Fitting a minibinder to a THUMP-like domain

How can a small protein grip a surface where oily side chains lie among charged ones? Burying nonpolar surface is favorable, but any polar group stripped of water needs a new partner. This site, on a THUMP-like domain-containing protein from Actinomycetes, poses that problem across a set of strands rich in valine and arginine.

Target sequence: MAQREARLPWARRFVVTEAMPFNVKRLRAALRDRGVGRLTVKKRGVSIEPDQLRRQLRLKGDASATCVLTRAGSTQVALLVSGP

Starting binder, 65 residues: DLAGYNFRFTRLVIDIADNGRVVRVDYEPPTVTPTSGGPPSEETIRKLLRVIIDAAPLLLEDDDD

A model of the two together, with the target as the first chain:
């Protein structure tokens, strides 16, 4: 059983909001729906260039988020994360 | 498998210790939008959660952009 409101002071908290196969058009839609204009990109196992991706996304908004790009087998996966 | 689904989480909160280990997961089943077919299997959800947990250390890395 989890303590949903309790914080662990020795740990950092992140909220994962979406997961999807990597696709620029879909990622843009998800970020715009959330009003994200500032995106940090983290990656492992993919050759996607963060600055080029941000240019393709053409984001608008006041919110910030992190996108984690990783691989599940042969599928490139994008995770949207907010927090702390 | 994951290629066929978009997942929107009502609640997926992860606590990550300084060494990158996930020490707590607060999870409710996601809303899933399939590209085709019906809802994902329980195995597909477990695979997704493992992918997320394995990628968690990236969230602690210094921002390189």
């Amino acid at each position: 059983m989890a303590q949903r409101e309790a914080r662990l002071p020795w740990a950092r908290r992140f909220v994962v909001t979406e997961a999807m196969p990597f696709n620029v058009k879909r990622l843009r839609a998800a970020l715009r729906d959330r009003g994200v204009g500032r995106l940090t990109v983290k990656k492992r196992g993919v050759s996607i260039e963060p600055d080029q991706l941000r240019r393709q996304l053409r984001l608008k908004g006041d919110a910030s988020a992190t996108c984690v790009l990783t691989r599940a087998g042969s599928t490139q996966v994008a995770l949207l994360v907010s927090g702390p | 498998d994951l290629a066929g689904y978009n997942f929107r989480f009502t609640r997926l909160v992860i606590d990550i210790a300084d060494n990158g280990r996930v020490v707590r997961v607060d999870y409710e089943p996601p809303t899933v939008t399939p590209t085709s077919g019906g809802p994902p299997s329980e195995e597909t959800i477990r695979k997704l959660l493992r992918v997320i947990i394995d990628a968690a250390p990236l969230l602690l890395e210094d921002d390189d952009d």

Every structure here is computed, and every gain, loss or tie is an estimate rather than a measurement.

In the starting model, the binder's first two strands pair with the target backbone between R12 and A19, while its helix lies across the neighboring target strands. Each round makes three replacements in the running best, initially this design. Residues belong to the binder unless marked as the target's.

Round 1. What do E28A, V51I and L60A do? Prediction: they are harmless, but bring no gain and are not kept. Position 28 lies outside the interface, and I51 meets target A72 as valine did. A60 gives up side-chain contact with target R12 and F14 but hydrogen-bonds to R12 through its backbone, so leucine seems dispensable here.

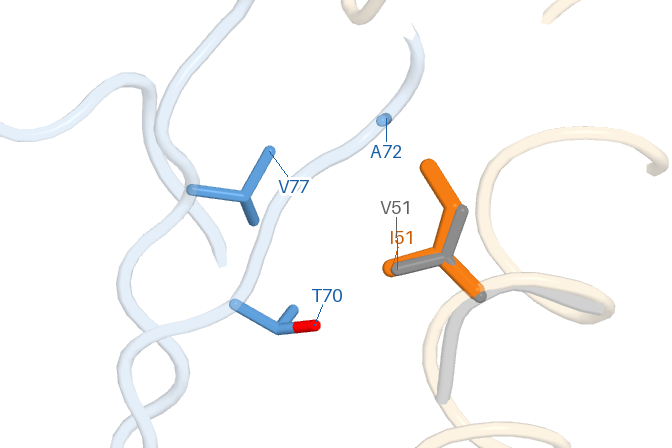
V51I beside target T70, A72 and V77, with the old side chain gray, the new one orange and target residues blue. Here and below, any dashes link polar atoms that lie close in one sampled model; a bond that most other predictions lack is treated as absent in the text.

Round 2. How does the binder fare with F7H, L12Y and I14W? Prediction: it scores far below the running best. Y12 and W14 preserve strand pairing with target V16 and F14. The more polar H7 loses phenylalanine's backbone bond and side-chain contact with target A19, and F9 unpairs from target T17, suggesting that this end of the sheet loosens.

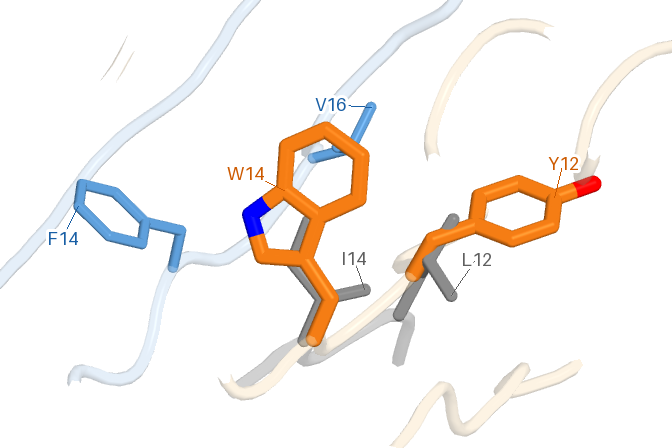
I14W and L12Y with target F14 and V16.

Round 3. What follows from F7G, L48I and L60Q? Prediction: affinity is much lower. G7 in the first strand and I48 in the helix only graze target A19, which both original residues covered. Q60 retains target R12 but leaves F14. Since alanine was tolerated at 60, uncovering A19 is the likelier cost.

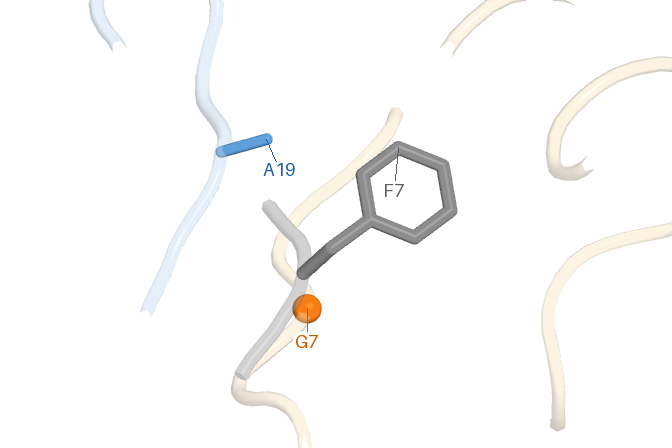
F7G next to target A19.

Round 4. Do I16L, D26E and E28A matter? Prediction: the set is neutral and is not carried forward. Like isoleucine, L16 pairs with the backbone of target R12 and leans on target F14. Positions 26 and 28, in the third strand, contribute little contact before or after.

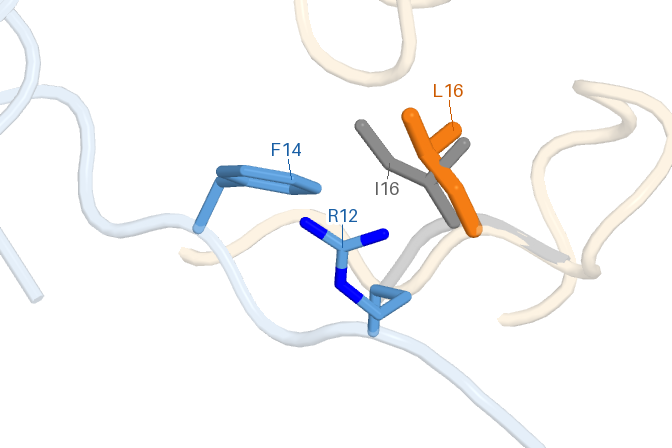
I16L with target R12 and F14.

Round 5. What comes of R11I, E28P and I52V? Prediction: they are very harmful. The shorter V52 still reaches target L79 from the helix but loses target V16, perhaps leaving a gap. Neither 11 nor 28 holds the target, although proline, lacking a backbone NH, could disturb the binder's own sheet.

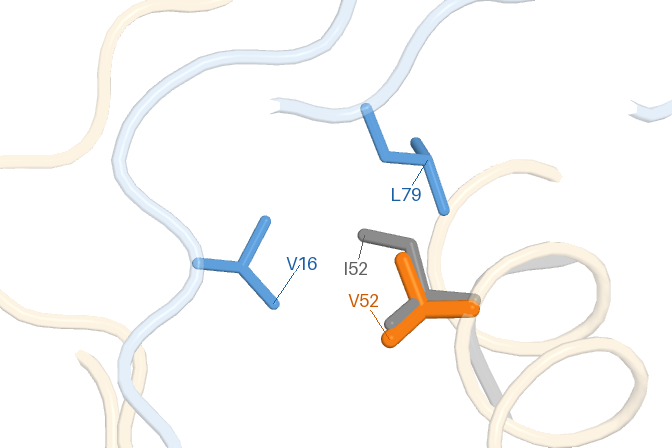
I52V with target V16 and L79.

Round 6. Where do L12A, D15S and L48F leave the design? Prediction: far below the running best. S15 cannot form aspartate's salt bridge to target R13. A12 still pairs with target V16 but offers less nonpolar surface. F48 stays on target A19 while F7 loses side-chain contact there, possibly through crowding. Any of these could contribute.

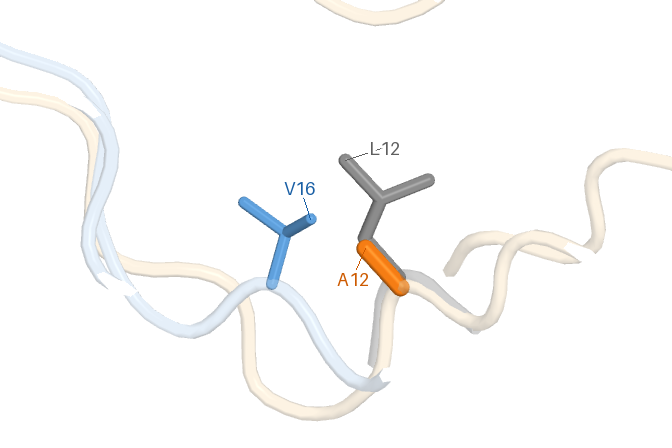
L12A beside target V16.

Round 7. What happens with R8W, I52R and D63A? Prediction: the variant scores far lower, and its position on the target is too uncertain to read contacts from. Previously R8 formed a salt bridge with target E18, D63 touched target T40, and I52 lay against target V16 and L79. Forcing a charge onto that last, oily patch is a plausible cause.

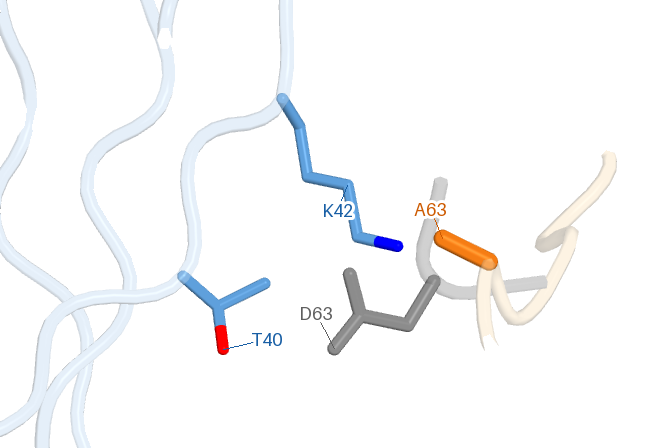
D63A near target T40 and K42, with the variant laid onto the earlier design's pose.

Round 8. How do L2F, F9L and R11Q compare? Prediction: affinity is lower. F2 extends from target A72 to M20 and V77, and position 11 remains uninvolved. L9 keeps its backbone bond to target T17 but loses target E18, while L48 leaves target A19. The ring at 9 may fill this region better.

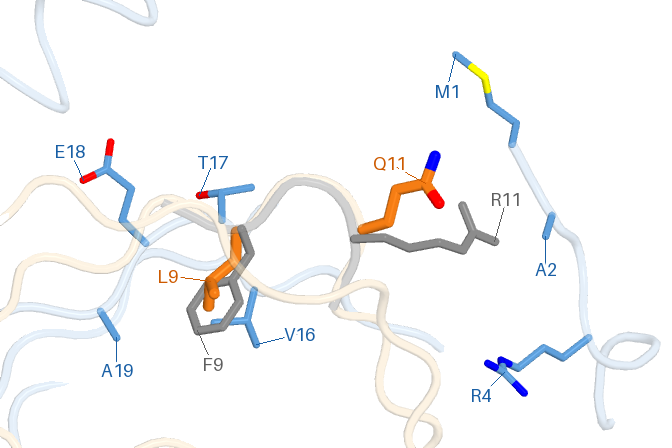
F9L and R11Q, with target residues including V16, T17, E18 and A19.

Round 9. What is the effect of F7L, L12A and P57N? Prediction: a large drop. L7 and A12 keep their backbone bonds, but L7 no longer covers target A19, and A12 brings only a methyl group to target V16. N57 merely brushes target R44. Strand pairing apparently needs side-chain support.

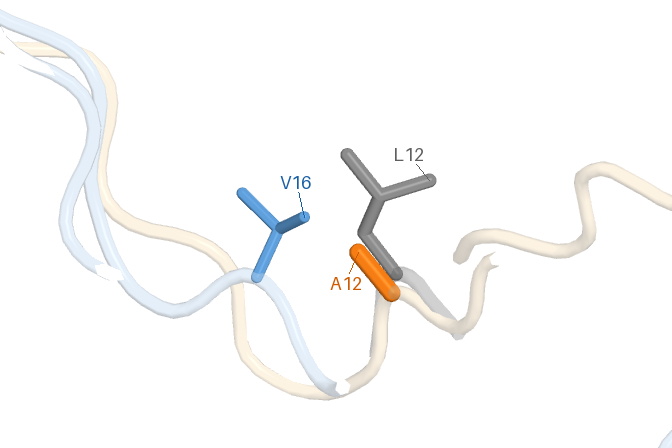
L12A against target V16.

Round 10. What about N6Y, R24H and D63Q? Prediction: they score level with the running best, which stays. Y6 trades a hydrogen bond to target R26 for one to target E18. H24 loses arginine's bonds to the target backbone but also its repulsion from target R13, and Q63 bonds to target K42 through its backbone. These exchanges may cancel.

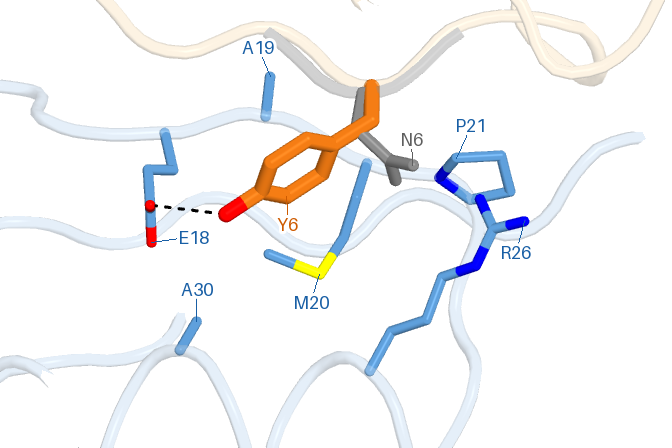
N6Y among target E18, M20, R26 and their neighbors.

Round 11. How are I16F, D62Y and D65A received? Prediction: they are harmful. F16 keeps isoleucine's contacts with target R12 and F14, whereas Y62 loses the backbone bond to target K42. Removing two acids from the tail may also weaken attraction to nearby target K42 and R54.

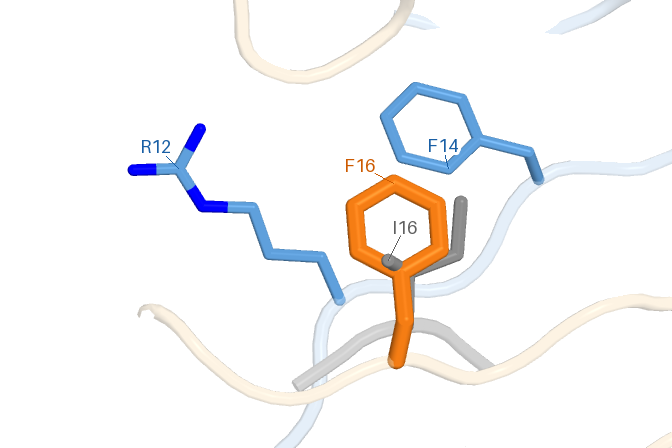
I16F with target R12 and F14.

Round 12. What do F9Y, E28K and E61D bring? Prediction: lower affinity. D61 still bonds to target K42, and K28 stays clear of the interface. Y9 loses its hold on target V16, T17 and E18, and F7 unpairs from target A19. The first strand appears displaced, though the added hydroxyl cannot be singled out.

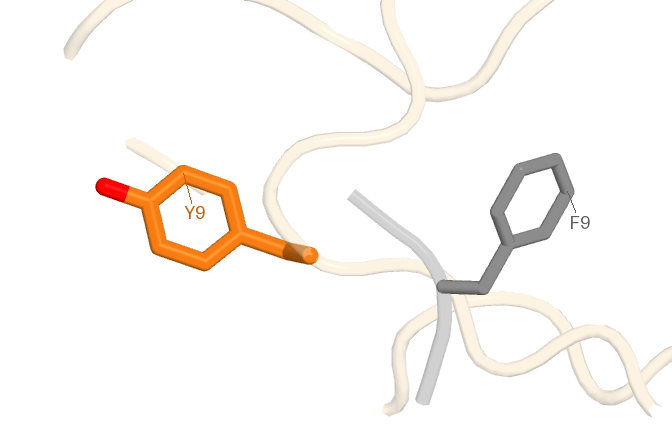
F9Y, with the old binder laid onto the new pose and no target residue close enough to draw.

Round 13. How does the design respond to N6R, F7L and L59P? Prediction: it scores far below the running best. R6 gains a salt bridge to target E18, but L7 again uncovers target A19. P59 abandons the nonpolar cluster of target F14, V68 and V81 that leucine occupied, and may also distort the helix.

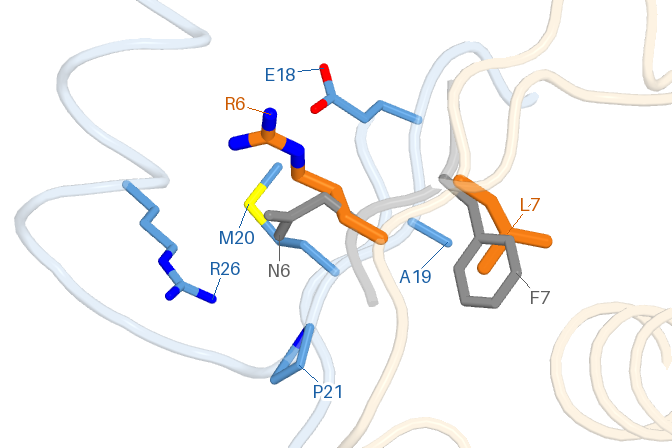
N6R and F7L near target E18, A19, M20, P21 and R26.

Round 14. What results from N6S, I16L and D18N? Prediction: affinity is higher, and this becomes the running best. S6 keeps the hydrogen bond to target R26, L16 preserves its predecessor's contacts, and N18 still only skims target W10. L2 gains target M20, P21 and V77. I16L was in a neutral set in round 4, so the other two may matter more, but the contacts give no clear explanation.

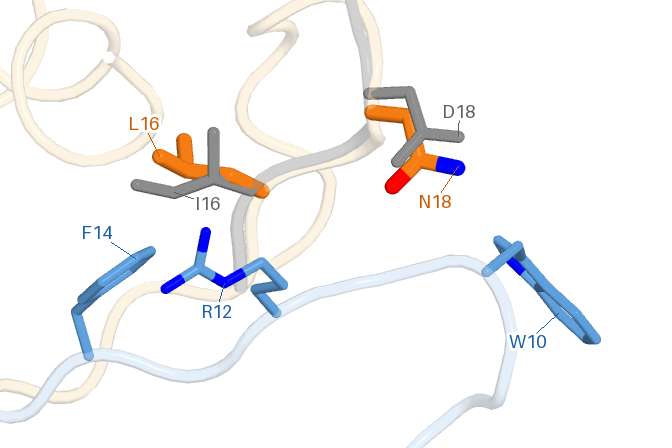
I16L and D18N with target W10, R12 and F14.

Round 15. What do Y5T, F9L and A17S change? Prediction: affinity falls steeply. Positions 5 and 17 had only glancing contacts to lose. L9 stays paired with target T17 but no longer reaches target A19. This echoes round 8, although losing Y5 could also unsettle the binder's fold.

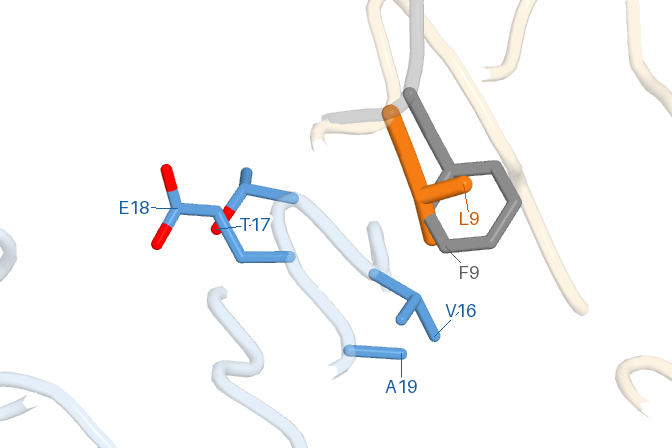
F9L along target V16, T17, E18 and A19.

Round 16. How do L12F, L58M and L60E perform? Prediction: they score below the running best. F12 keeps target V16, and M58 adds target K42 and V68 to leucine's K43 and R44. E60 forms a salt bridge with target R12 but leaves F14. The new contacts may not repay the cost of placing a charge beside a nonpolar patch.

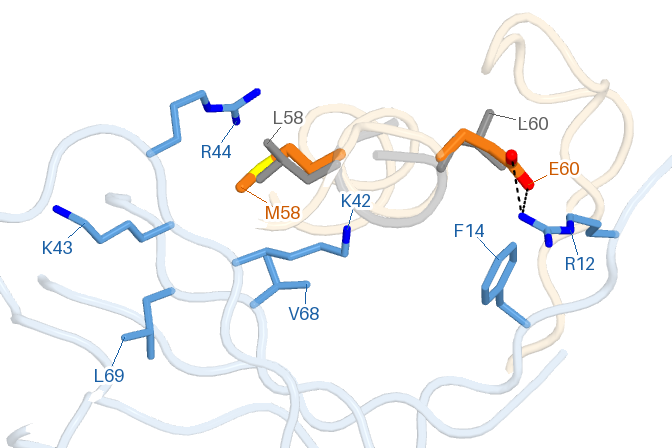
L58M and L60E, with target residues including R12, F14, K42, K43, R44 and V68.

Round 17. What is the outcome of S6G, L58Y and D62S? Prediction: they are strongly harmful. G6 loses the hydrogen bond to target R26, and its flexibility may explain why F7 slips off target A19. Y58 retains target R44 but not K43. S62 keeps the backbone bond to target K42 while giving up a negative charge.

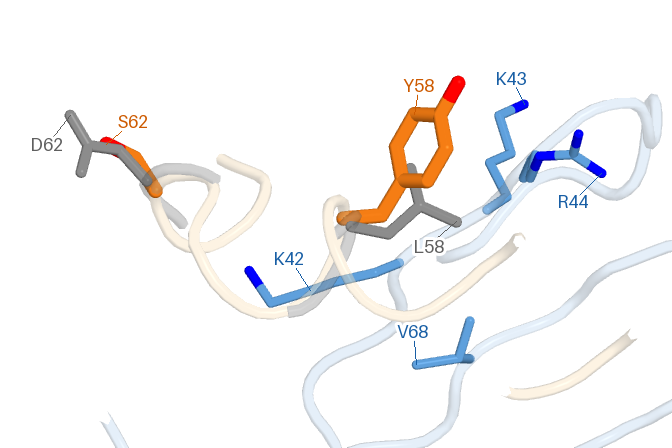
L58Y and D62S near target K42, K43, R44 and V68.

Round 18. What do T35L, L48M and D65Q do? Prediction: they are helpful, and the variant becomes the running best. L35 reaches target P21 from a loop position that had no lasting contact. Flexible M48 keeps target A19 and adds V77, while Q65 loses a faint contact with target R54. Broader nonpolar coverage probably accounts for the gain, even though L2 lets go of target P21 and V77.

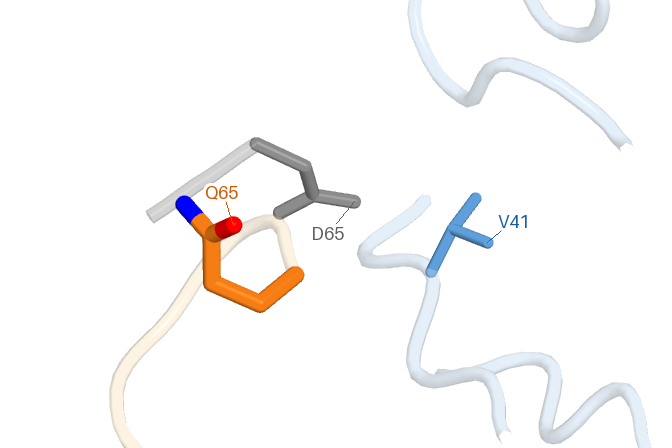
D65Q and target V41, with the old binder laid onto the new pose.

Round 19. Where do F9Y, L59N and L60E lead? Prediction: to much lower affinity. This time Y9 keeps phenylalanine's contacts. Polar N59 withdraws from target F14, V68 and V81, and E60 also leaves F14. As in round 13, vacating that cluster is a likely cause.

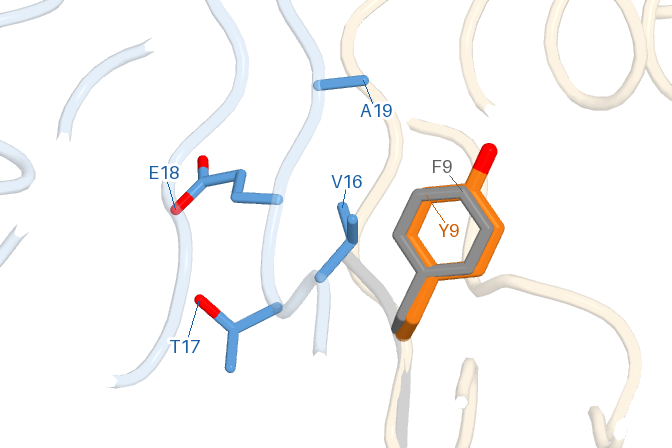
F9Y with target V16, T17, E18 and A19.

The overall best is the round 18 design, which carries N6S, I16L, D18N, T35L, L48M and D65Q. Its predicted affinity is far higher than the starting binder's, and its interface is modelled with confidence.

Final sequence: DLAGYSFRFTRLVIDLANNGRVVRVDYEPPTVTPLSGGPPSEETIRKMLRVIIDAAPLLLEDDDQ

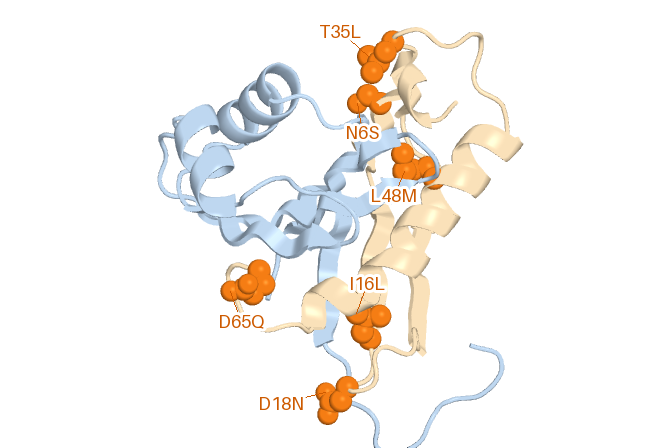
The final complex, with the target pale blue, the binder pale orange and side chains that differ from the start as orange spheres.

What does this target want? Because replacements came in groups, preferences at single positions remain inferences. The predictions favor backbone pairing from binder positions 7, 9, 12, 14 and 16 to target A19, T17, V16, F14 and R12, supported by phenylalanine at 7 and 9 and medium-sized aliphatic side chains at the others.

They also favor a nonpolar helix face: methionine at 48 over target A19 and V77, isoleucine at 52 over target V16 and L79, leucine at 58 along target K43 and R44, and leucine at 59 against target F14, V68 and V81. L35 extends this cover to target P21. Around the rim, acids suit the target's basic residues, with D15 facing target R13 and the tail facing target K42 and R54.

Positions 6, 24, 51 and 60 allow some variation. The predictions argue against giving up the phenylalanines, shrinking 12 or 52, putting glycine in the first strand or proline in the helix, and placing polar or charged side chains at 52 or 59.